# Mutations in a minibinder directed at a Nocardia Aha1 homologue

The target is the Activator of Hsp90 ATPase homologue 1/2-like C-terminal domain-containing protein from Nocardia.

Target sequence: MATTRIGTHINAPRSTVYRLLLDGDAVGAWMVPDGMTSEVHRFEPVEGGSFSITITYDASTDAGDTDLQHDAYFGTFRSLVPDEQVVEVLEFVTVRPEMTGAQSVTFTLTDVDGGTLLDVLHEGVPPGLGLADNEGTWQIALTKLASLAERGTID

Starting minibinder sequence: GYMRKLLKEFEKKFGDLSEKEIILFQAMAVVYLNPDAMFYFSEVRKLVESGDYDSALELLEELQEENPNENFEDYLDEALEEYRRRRRRRRRQ

A model of the two together, with the target as the first chain:
């Protein structure tokens, strides 16, 4: 199992970033790879609460190493520390042994001059998921998150 | 029941796929067509990995009956065909 760690600076308060991490509609918009559409089926942002998401490939996108024309994942919020940390545990809906297993994602938010430093630690990355591809996917998602957060602080 | 009938049918059609693979595809089809059932995928996997196929199929039967879909068998057949096609392509590389 591999680990991906990536950080980004967001020109918004921790409270704004934290809210977007726990807003199901927002997650559907920012936490999605390019060329795909997400659908959030459950999103209960409380400790022990559950989430489930389906990601569908656009017609022009080759279905990658998915077992169907879409990906799906589900999990729970293991720990929620307001404005500081979100820990999620999740797994893919898959028949492929190289894509199975429990994963965790830890979002850590720190105040810095001019906004928030967001650190993402993705542990238990399945061996079927390429490390460079995973980092690239996270970079794209975090750019979208930053854009959403920064729009919401224009007052 | 219905899921066991489909398993037997698809084992004959997809003889290069294991019983495990077919049951897990049945689970994936249930979840895709009824996303509220997604959390049961982990339980189905655990039952299959322990060799308890009867319990796995029973659970899938219950989930299908709670949210039946007329396209289920066709969806599953198409998914298995695509998986088999991709698996054969990878082996030739």
């Amino acid at each position: 199992m591999a680990t991906t760690r990536i950080g980004t600076h967001i020109n918004a308060p921790r409270s704004t970033v934290y809210r977007l991490l726990l807003d199901g509609d927002a997650v559907g918009a920012w936490m999605v790879p390019d060329g795909m559409t997400s659908e959030v089926h459950r999103f209960e942002p409380v400790e022990g609460g559950s989430f489930s998401i389906t990601i569908t490939y656009d017609a022009s996108t080759d279905a990658g190493d998915t077992d169907l024309q879409h990906d799906a994942y589900f999990g729970t919020f293991r720990s929620l520390v307001p404005d500081e940390q979100v820990v999620e545990v999740l797994e893919f809906v898959t028949v492929r042994p190289e894509m199975t297993g429990a994963q965790s994602v830890t979002f850590t938010l720190t105040d810095v001059d001019g906004g928030t430093l967001l650190d993402v630690l993705h542990e238990g990355v399945p061996p079927g998921l390429g490390l460079a591809d995973n980092e690239g996917t996270w970079q794209i998602a975090l750019t979208k998150l930053a854009s959403l957060a920064e729009r919401g602080t224009i007052d | 029941g219905y899921m066991r009938k489909l398993l037997k049918e698809f084992e004959k059609k997809f003889g290069d796929l294991s019983e495990k693979e077919i049951i897990l595809f049945q689970a994936m089809a249930v979840v895709y067509l009824n996303p509220d059932a997604m959390f049961y995928f982990s339980e189905v996997r655990k039952l299959v990995e322990s060799g308890d196929y009867d319990s796995a199929l029973e659970l899938l039967e219950e989930l299908q009956e709670e949210n039946p879909n007329e396209n289920f068998e066709d969806y599953l057949d198409e998914a298995l065909e695509e998986y088999r096609r991709r698996r054969r392509r990878r082996r030739r590389q």

All structures and all changes in binding described here are computational predictions, and none has been checked by experiment.

## Trial 1

Mutating the binder's glycine 15 to proline, glutamate 70 to proline and arginine 90 to glutamine leaves predicted affinity essentially unchanged. The prolines fall in loops and Gln90 in helix 5, and none of these positions holds a lasting contact with the target before or after. The starting design remains the parent sequence.

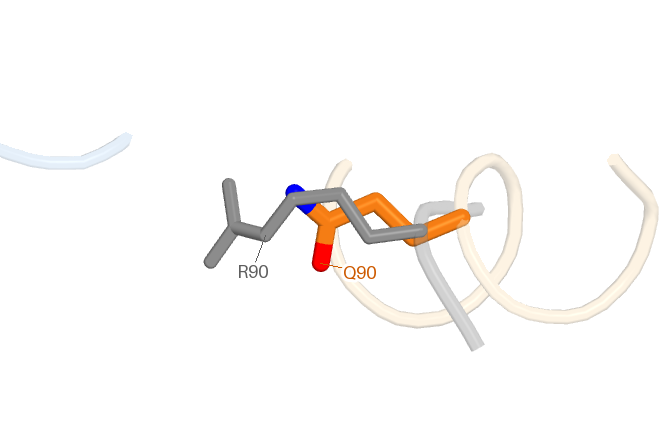
Arginine 90 to glutamine, with the old side chain gray and the new one orange; target residues, blue in the close-ups, are too distant to appear here. The close-ups each come from a single predicted structure, whose polar contacts are dashed; the text counts only contacts that most of the models share.

## Trial 2

Isoleucine 23 to valine, tyrosine 75 to glutamate and arginine 90 to glutamine together lower predicted affinity sharply, and the complex cannot be modelled reliably. In the parent sequence, Ile23 makes no lasting target contact and Tyr75 only grazes the target's Leu68 and His70. Since Gln90 is tolerated in trial 1, the other mutations are likelier causes, perhaps through disturbed packing within the binder.

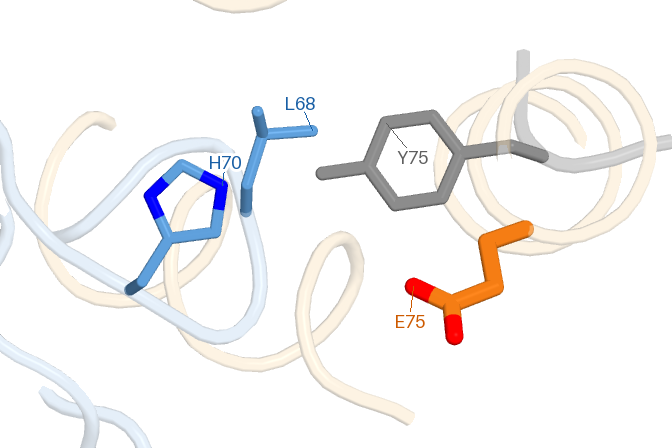
Tyrosine 75 to glutamate, overlaid on the parent pose near target Leu68 and His70.

## Trial 3

Lysine 5 to arginine has no appreciable predicted effect and is not retained. The exchange preserves a positive charge in helix 1, where neither side chain engages the target.

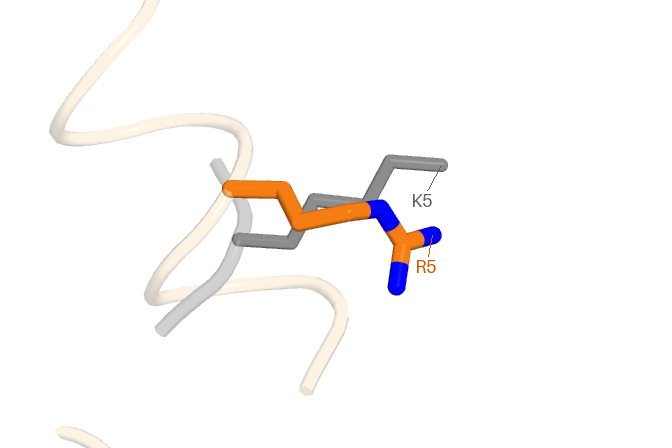
Lysine 5 to arginine, with no target residue close enough to draw.

## Trial 4

With methionine 38 to tyrosine alone, predicted affinity decreases greatly and no dependable binding orientation emerges. Met38, in helix 3, lies against the target's Ser52, Ala72, Tyr73, Phe74 and Val93. A flexible, unbranched side chain can conform to this largely nonpolar patch, whereas a rigid ring bearing a hydroxyl probably cannot fit.

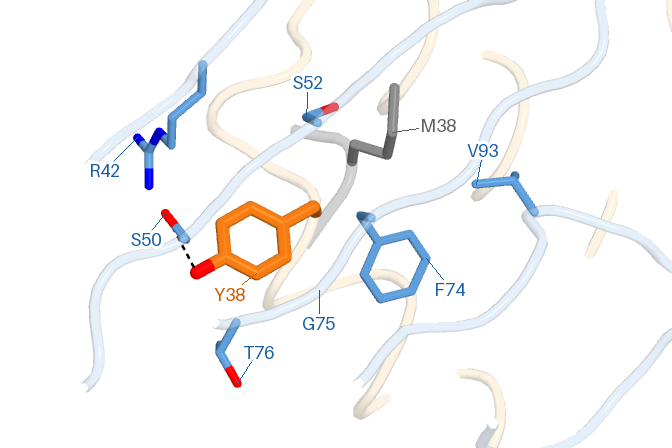
Methionine 38 to tyrosine, with target residues including Ser52, Phe74 and Val93.

## Trial 5

The predicted effect of phenylalanine 39 to tyrosine, arginine 45 to glutamate and tyrosine 75 to leucine is negative, and the variant's placement is uncertain. In the parent sequence, Phe39 covers the target's Arg42, Ser50, Ser52, Phe74 and Gly75, where an added hydroxyl may lack room. Arg45 hydrogen-bonds to the backbone of target Thr94, a donor role that glutamate cannot fill. Either mutation, or the loss of the binder's Tyr75 ring, could be responsible.

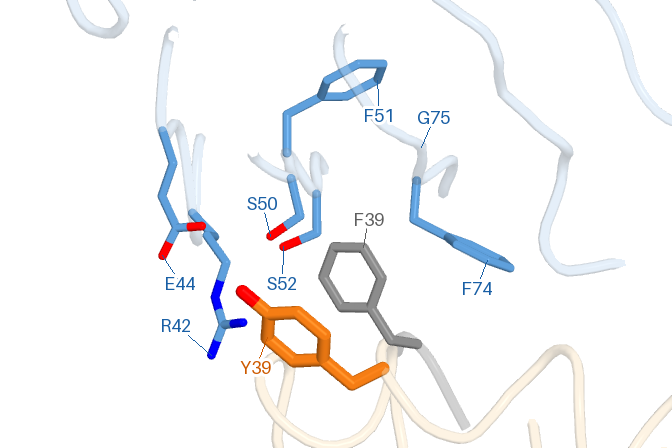
Phenylalanine 39 to tyrosine, overlaid on the parent pose near target Arg42, Ser50, Ser52 and Phe74.

## Trial 6

Leucine 24 to phenylalanine decreases predicted affinity. Both side chains rest on the target's Val95 from helix 2, and the binder's Tyr32 even gains contacts with target Leu68, His70 and Ala72. The contacts therefore do not explain the decrease, although the ring may fit less comfortably than leucine.

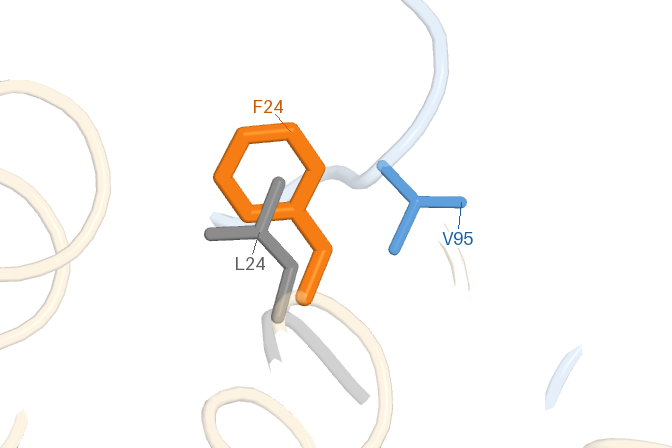
Leucine 24 to phenylalanine beside target Val95.

## Trial 7

Phenylalanine 25 to leucine with glutamate 78 to arginine is neutral in the prediction, so the parent sequence stands. The smaller Leu25 keeps its contact with target Val95 but no longer reaches Asp67 and Leu68, while the binder's Arg78 just brushes target Thr66. An aromatic ring appears dispensable at position 25.

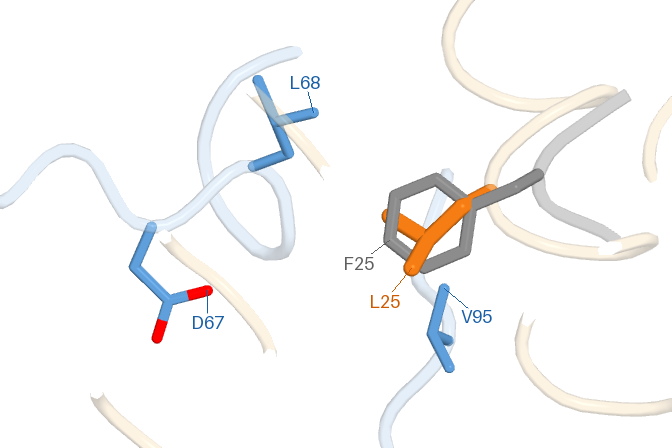
Phenylalanine 25 to leucine, with target Asp67, Leu68 and Val95.

## Trial 8

Glutamate 21 to glutamine, leucine 24 to arginine and phenylalanine 25 to asparagine cause a large decrease in predicted affinity, leaving no trustworthy model of the complex. In the parent sequence, Leu24 and Phe25 press on the target's Val95, and Glu21 lies at its fringe. Replacing both hydrophobic residues with polar ones plausibly strips the valine of its nonpolar cover, though the individual contributions are unresolved.

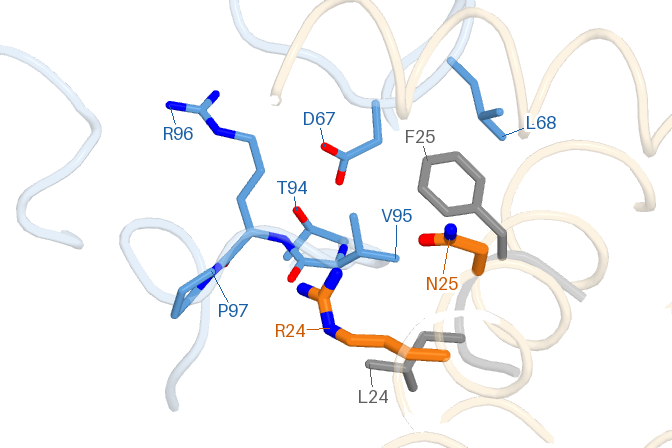
Leucine 24 to arginine and phenylalanine 25 to asparagine, overlaid on the parent pose near target Asp67, Leu68 and Val95.

## Trial 9

For phenylalanine 25 to leucine, alanine 79 to glutamate and arginine 86 to glutamate, predicted affinity increases, and the variant becomes the parent sequence. Leu25 again touches only target Val95, and Glu79 lightly meets target Leu68 and His70. Glu86 gives up the arginine's packing and backbone hydrogen bond with target Ala63. Elsewhere, the binder's Tyr32 gains a contact with target Ala72.

These changes do not clearly explain the gain. Leu25 brings none in trial 7, which suggests, without proving, a role for the helix 5 mutations.

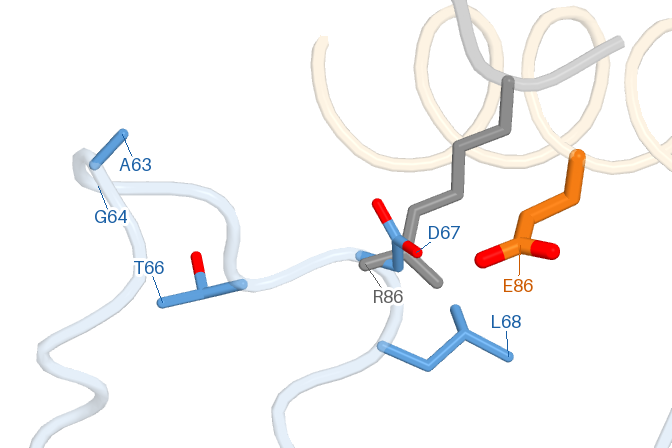
Arginine 86 to glutamate, with target residues including Ala63, Asp67 and Leu68.

## Trial 10

Predicted affinity holds roughly level with glutamate 82 to methionine and arginine 90 to glutamine, and neither is kept. Met82 removes a negative charge near the target's Asp67 but loses the packing on Leu68. Gln90 removes a positive charge near target Arg96 but forfeits a salt bridge with Glu98. At each position, relief of repulsion may be offset by a lost contact.

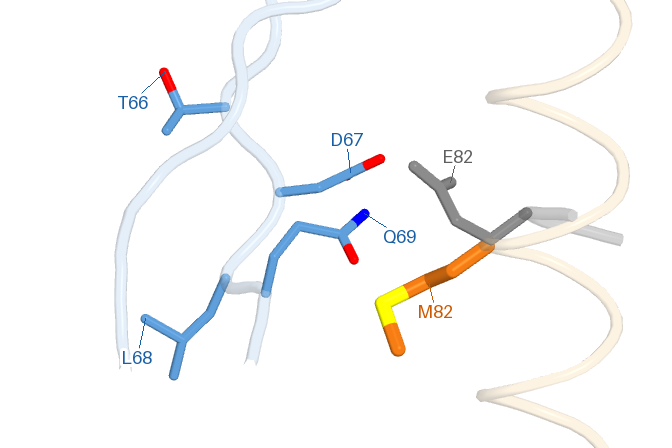
Glutamate 82 to methionine, with target Thr66, Asp67, Leu68 and Gln69.

## Trial 11

Methionine 28 to glutamine and glutamate 82 to lysine have a positive predicted effect, and both are carried forward. Lys82 replaces the like charge beside target Asp67, lies against that residue and donates a hydrogen bond to the backbone of Leu68. The binder's Arg85 and Arg92 also form salt bridges with target Asp67 and Asp62, respectively.

Gln28 retains the methionine's contact with target Val93 but loses those with Thr94 and Val95. Better charge complementarity along helix 5 is a plausible explanation, although neither mutation is tested alone.

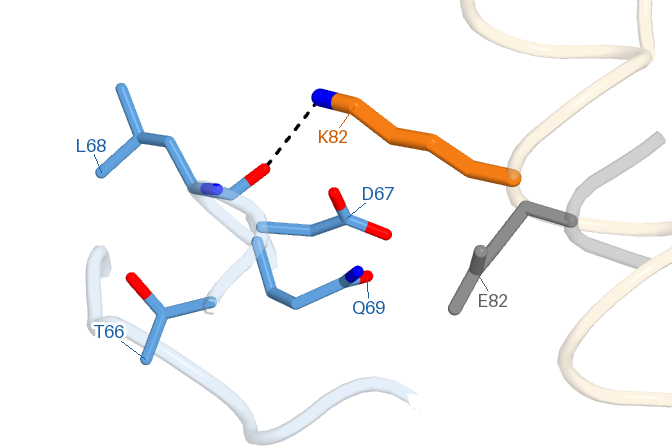
Glutamate 82 to lysine, with target Thr66, Asp67, Leu68 and Gln69.

## Trial 12

Combining tyrosine 83 to arginine with arginine 90 to glutamate decreases predicted affinity. Tyr83 packs against the target's Val95, whereas Arg83 only skims Val95 and Arg96. Glu90 turns a salt bridge with target Glu98 into a pairing of like charges, and the binder's Glu21 and Arg92 lose contacts as well. Both poorer packing and repulsion may contribute.

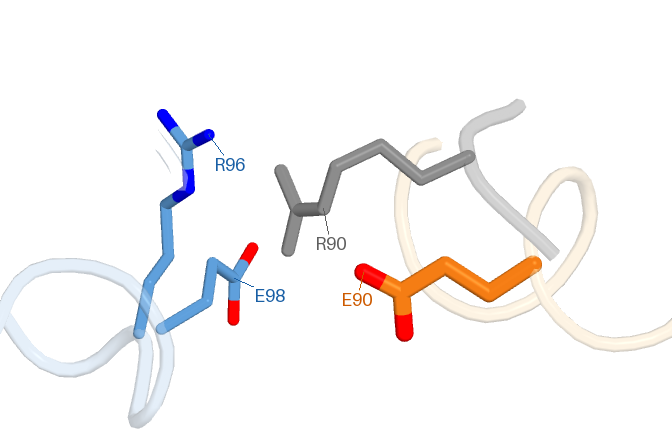
Arginine 90 to glutamate near target Arg96 and Glu98.

## Trial 13

Leucine 80 to alanine increases predicted affinity, giving a new parent sequence. Neither residue makes a lasting contact with the target, so the interface offers no direct explanation. Alanine is small and favors helices, and it may let helix 5 settle differently against the rest of the binder.

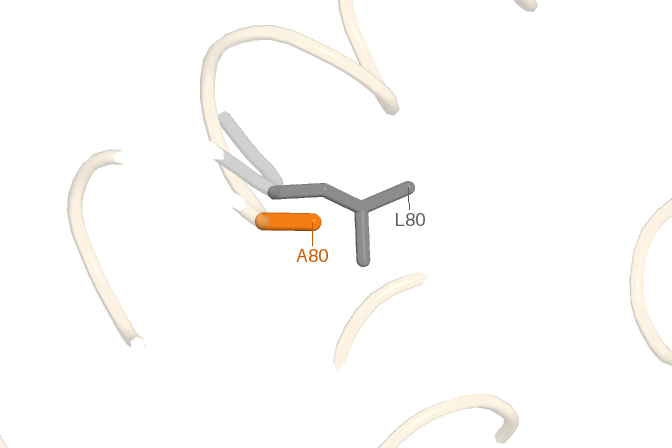
Leucine 80 to alanine, with no target residue within drawing range.

## Trial 14

Tyrosine 2 to leucine, valine 31 to isoleucine and arginine 84 to glutamine make little predicted difference and are not adopted. Binder positions 2 and 84 do not engage the target. Ile31 meets target Val93 as valine does, while the binder's Gln28 shifts from Val93 to Val95. The extra carbon appears tolerated without benefit.

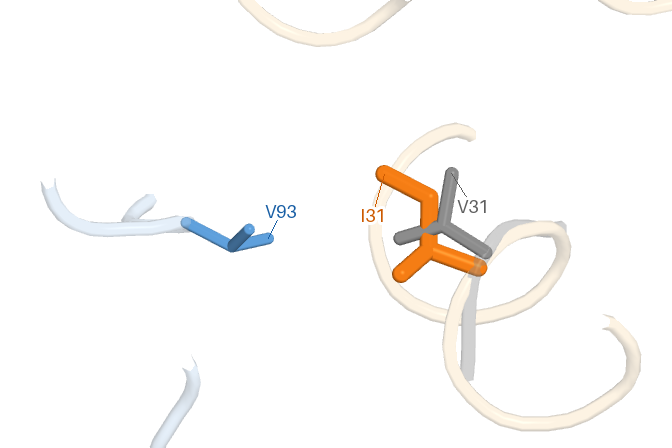
Valine 31 to isoleucine beside target Val93.

## Trial 15

The predicted effect of glutamate 21 to aspartate, phenylalanine 41 to methionine and glutamate 49 to glycine is strongly negative. The shorter Asp21 scarcely reaches target Val95, on which Glu21 packs. Met41 keeps target Val93 but exchanges Thr94 for Phe74. Gly49 loses a marginal contact with target Thr100 and may destabilize helix 3, whose Phe39 and Ser42 also lose contacts. Any of the mutations could contribute.

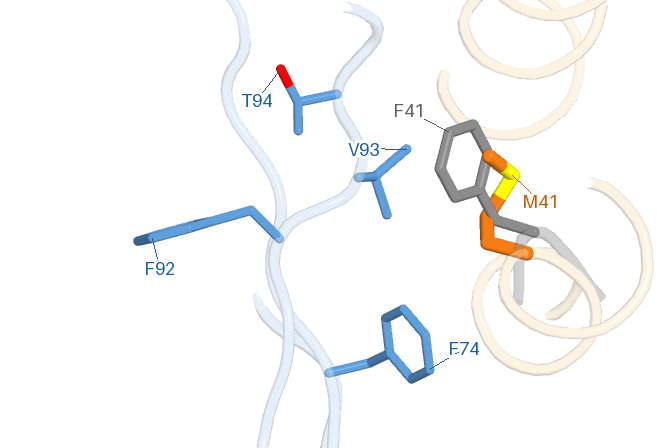
Phenylalanine 41 to methionine, with target Phe74, Phe92, Val93 and Thr94.

## Trial 16

Predicted affinity falls with glutamate 86 to glutamine and arginine 90 to methionine. Gln86 gains a contact with target Arg96, while Met90 packs on Glu98 instead of Arg96, and the binder's Glu21 leaves target Val95. Although a like-charge pairing disappears, losing the binder's charges near these oppositely charged target residues may cost more. The contacts do not settle the cause.

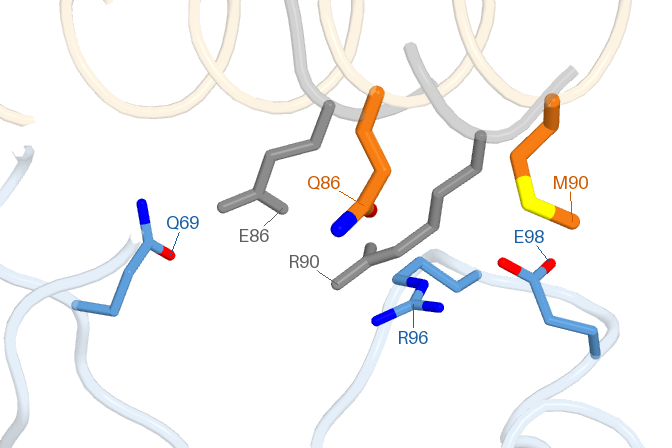
Arginine 90 to methionine and glutamate 86 to glutamine, with target Gln69, Arg96 and Glu98.

## Trial 17

Phenylalanine 41 to leucine with arginine 90 to lysine produces a large drop in predicted affinity, and the binder cannot be positioned with confidence. Lys90 conserves the charge at a position that tolerates glutamine earlier. Suspicion thus falls on the loss of the Phe41 ring from the target's Val93 and Thr94, consistent with trial 15, though neither trial isolates it.

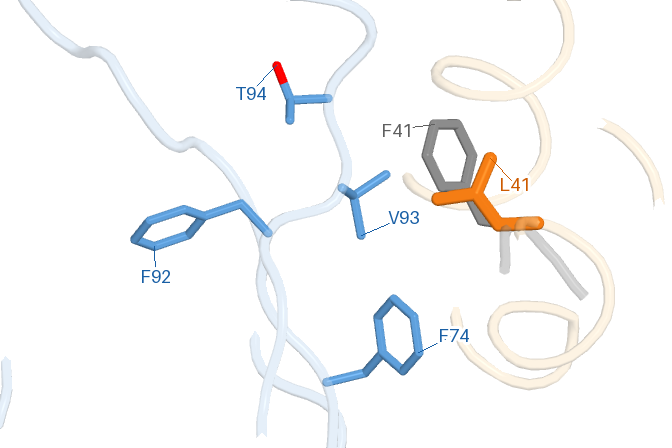
Phenylalanine 41 to leucine, with target Phe74, Phe92, Val93 and Thr94.

## The final design and the target's preferences

The best design is that of trial 13, which carries Leu25, Gln28, Glu79, Ala80, Lys82 and Glu86. Its predicted affinity is far higher than that of the starting design, and its interface is modelled with confidence.

Final sequence: GYMRKLLKEFEKKFGDLSEKEIILLQAQAVVYLNPDAMFYFSEVRKLVESGDYDSALELLEELQEENPNENFEDYLDEEAEKYRRERRRRRRQ

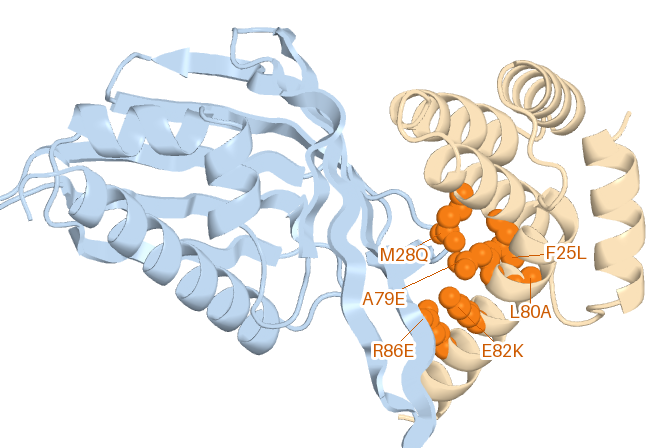
The final complex, with the target pale blue, the binder pale orange and the side chains that differ from the start as orange spheres.

The predictions favor close, largely nonpolar packing from helix 3. The binder's flexible Met38 and aromatic Phe39 cover the target's strands around Phe74, and its Phe41 lies on the Val93–Thr94 loop. Beside them, binder Ser42 and Arg45 supply a hydrogen bond and a salt bridge to target Glu91.

The target's Val93 and Val95 appear to suit moderately sized aliphatic partners, namely the binder's Leu24, Leu25 and Val31, supported by Glu21, Gln28 and Tyr83. Binder Tyr32 adds ring packing and a hydrogen bond to the backbone of target His70. Along helix 5, the predictions favor positive residues at 82 and 85, near target Asp67 and Leu68, and a small residue at 80, away from the interface.

The clearest mutations to avoid are tyrosine at binder position 38 and phenylalanine at 24, each unfavorable alone in the predictions. Combined mutations also argue, less decisively, against polar residues at both 24 and 25, a negative charge at 90 near target Glu98, and replacement of Phe39, Phe41, Arg45, Tyr75 or Tyr83.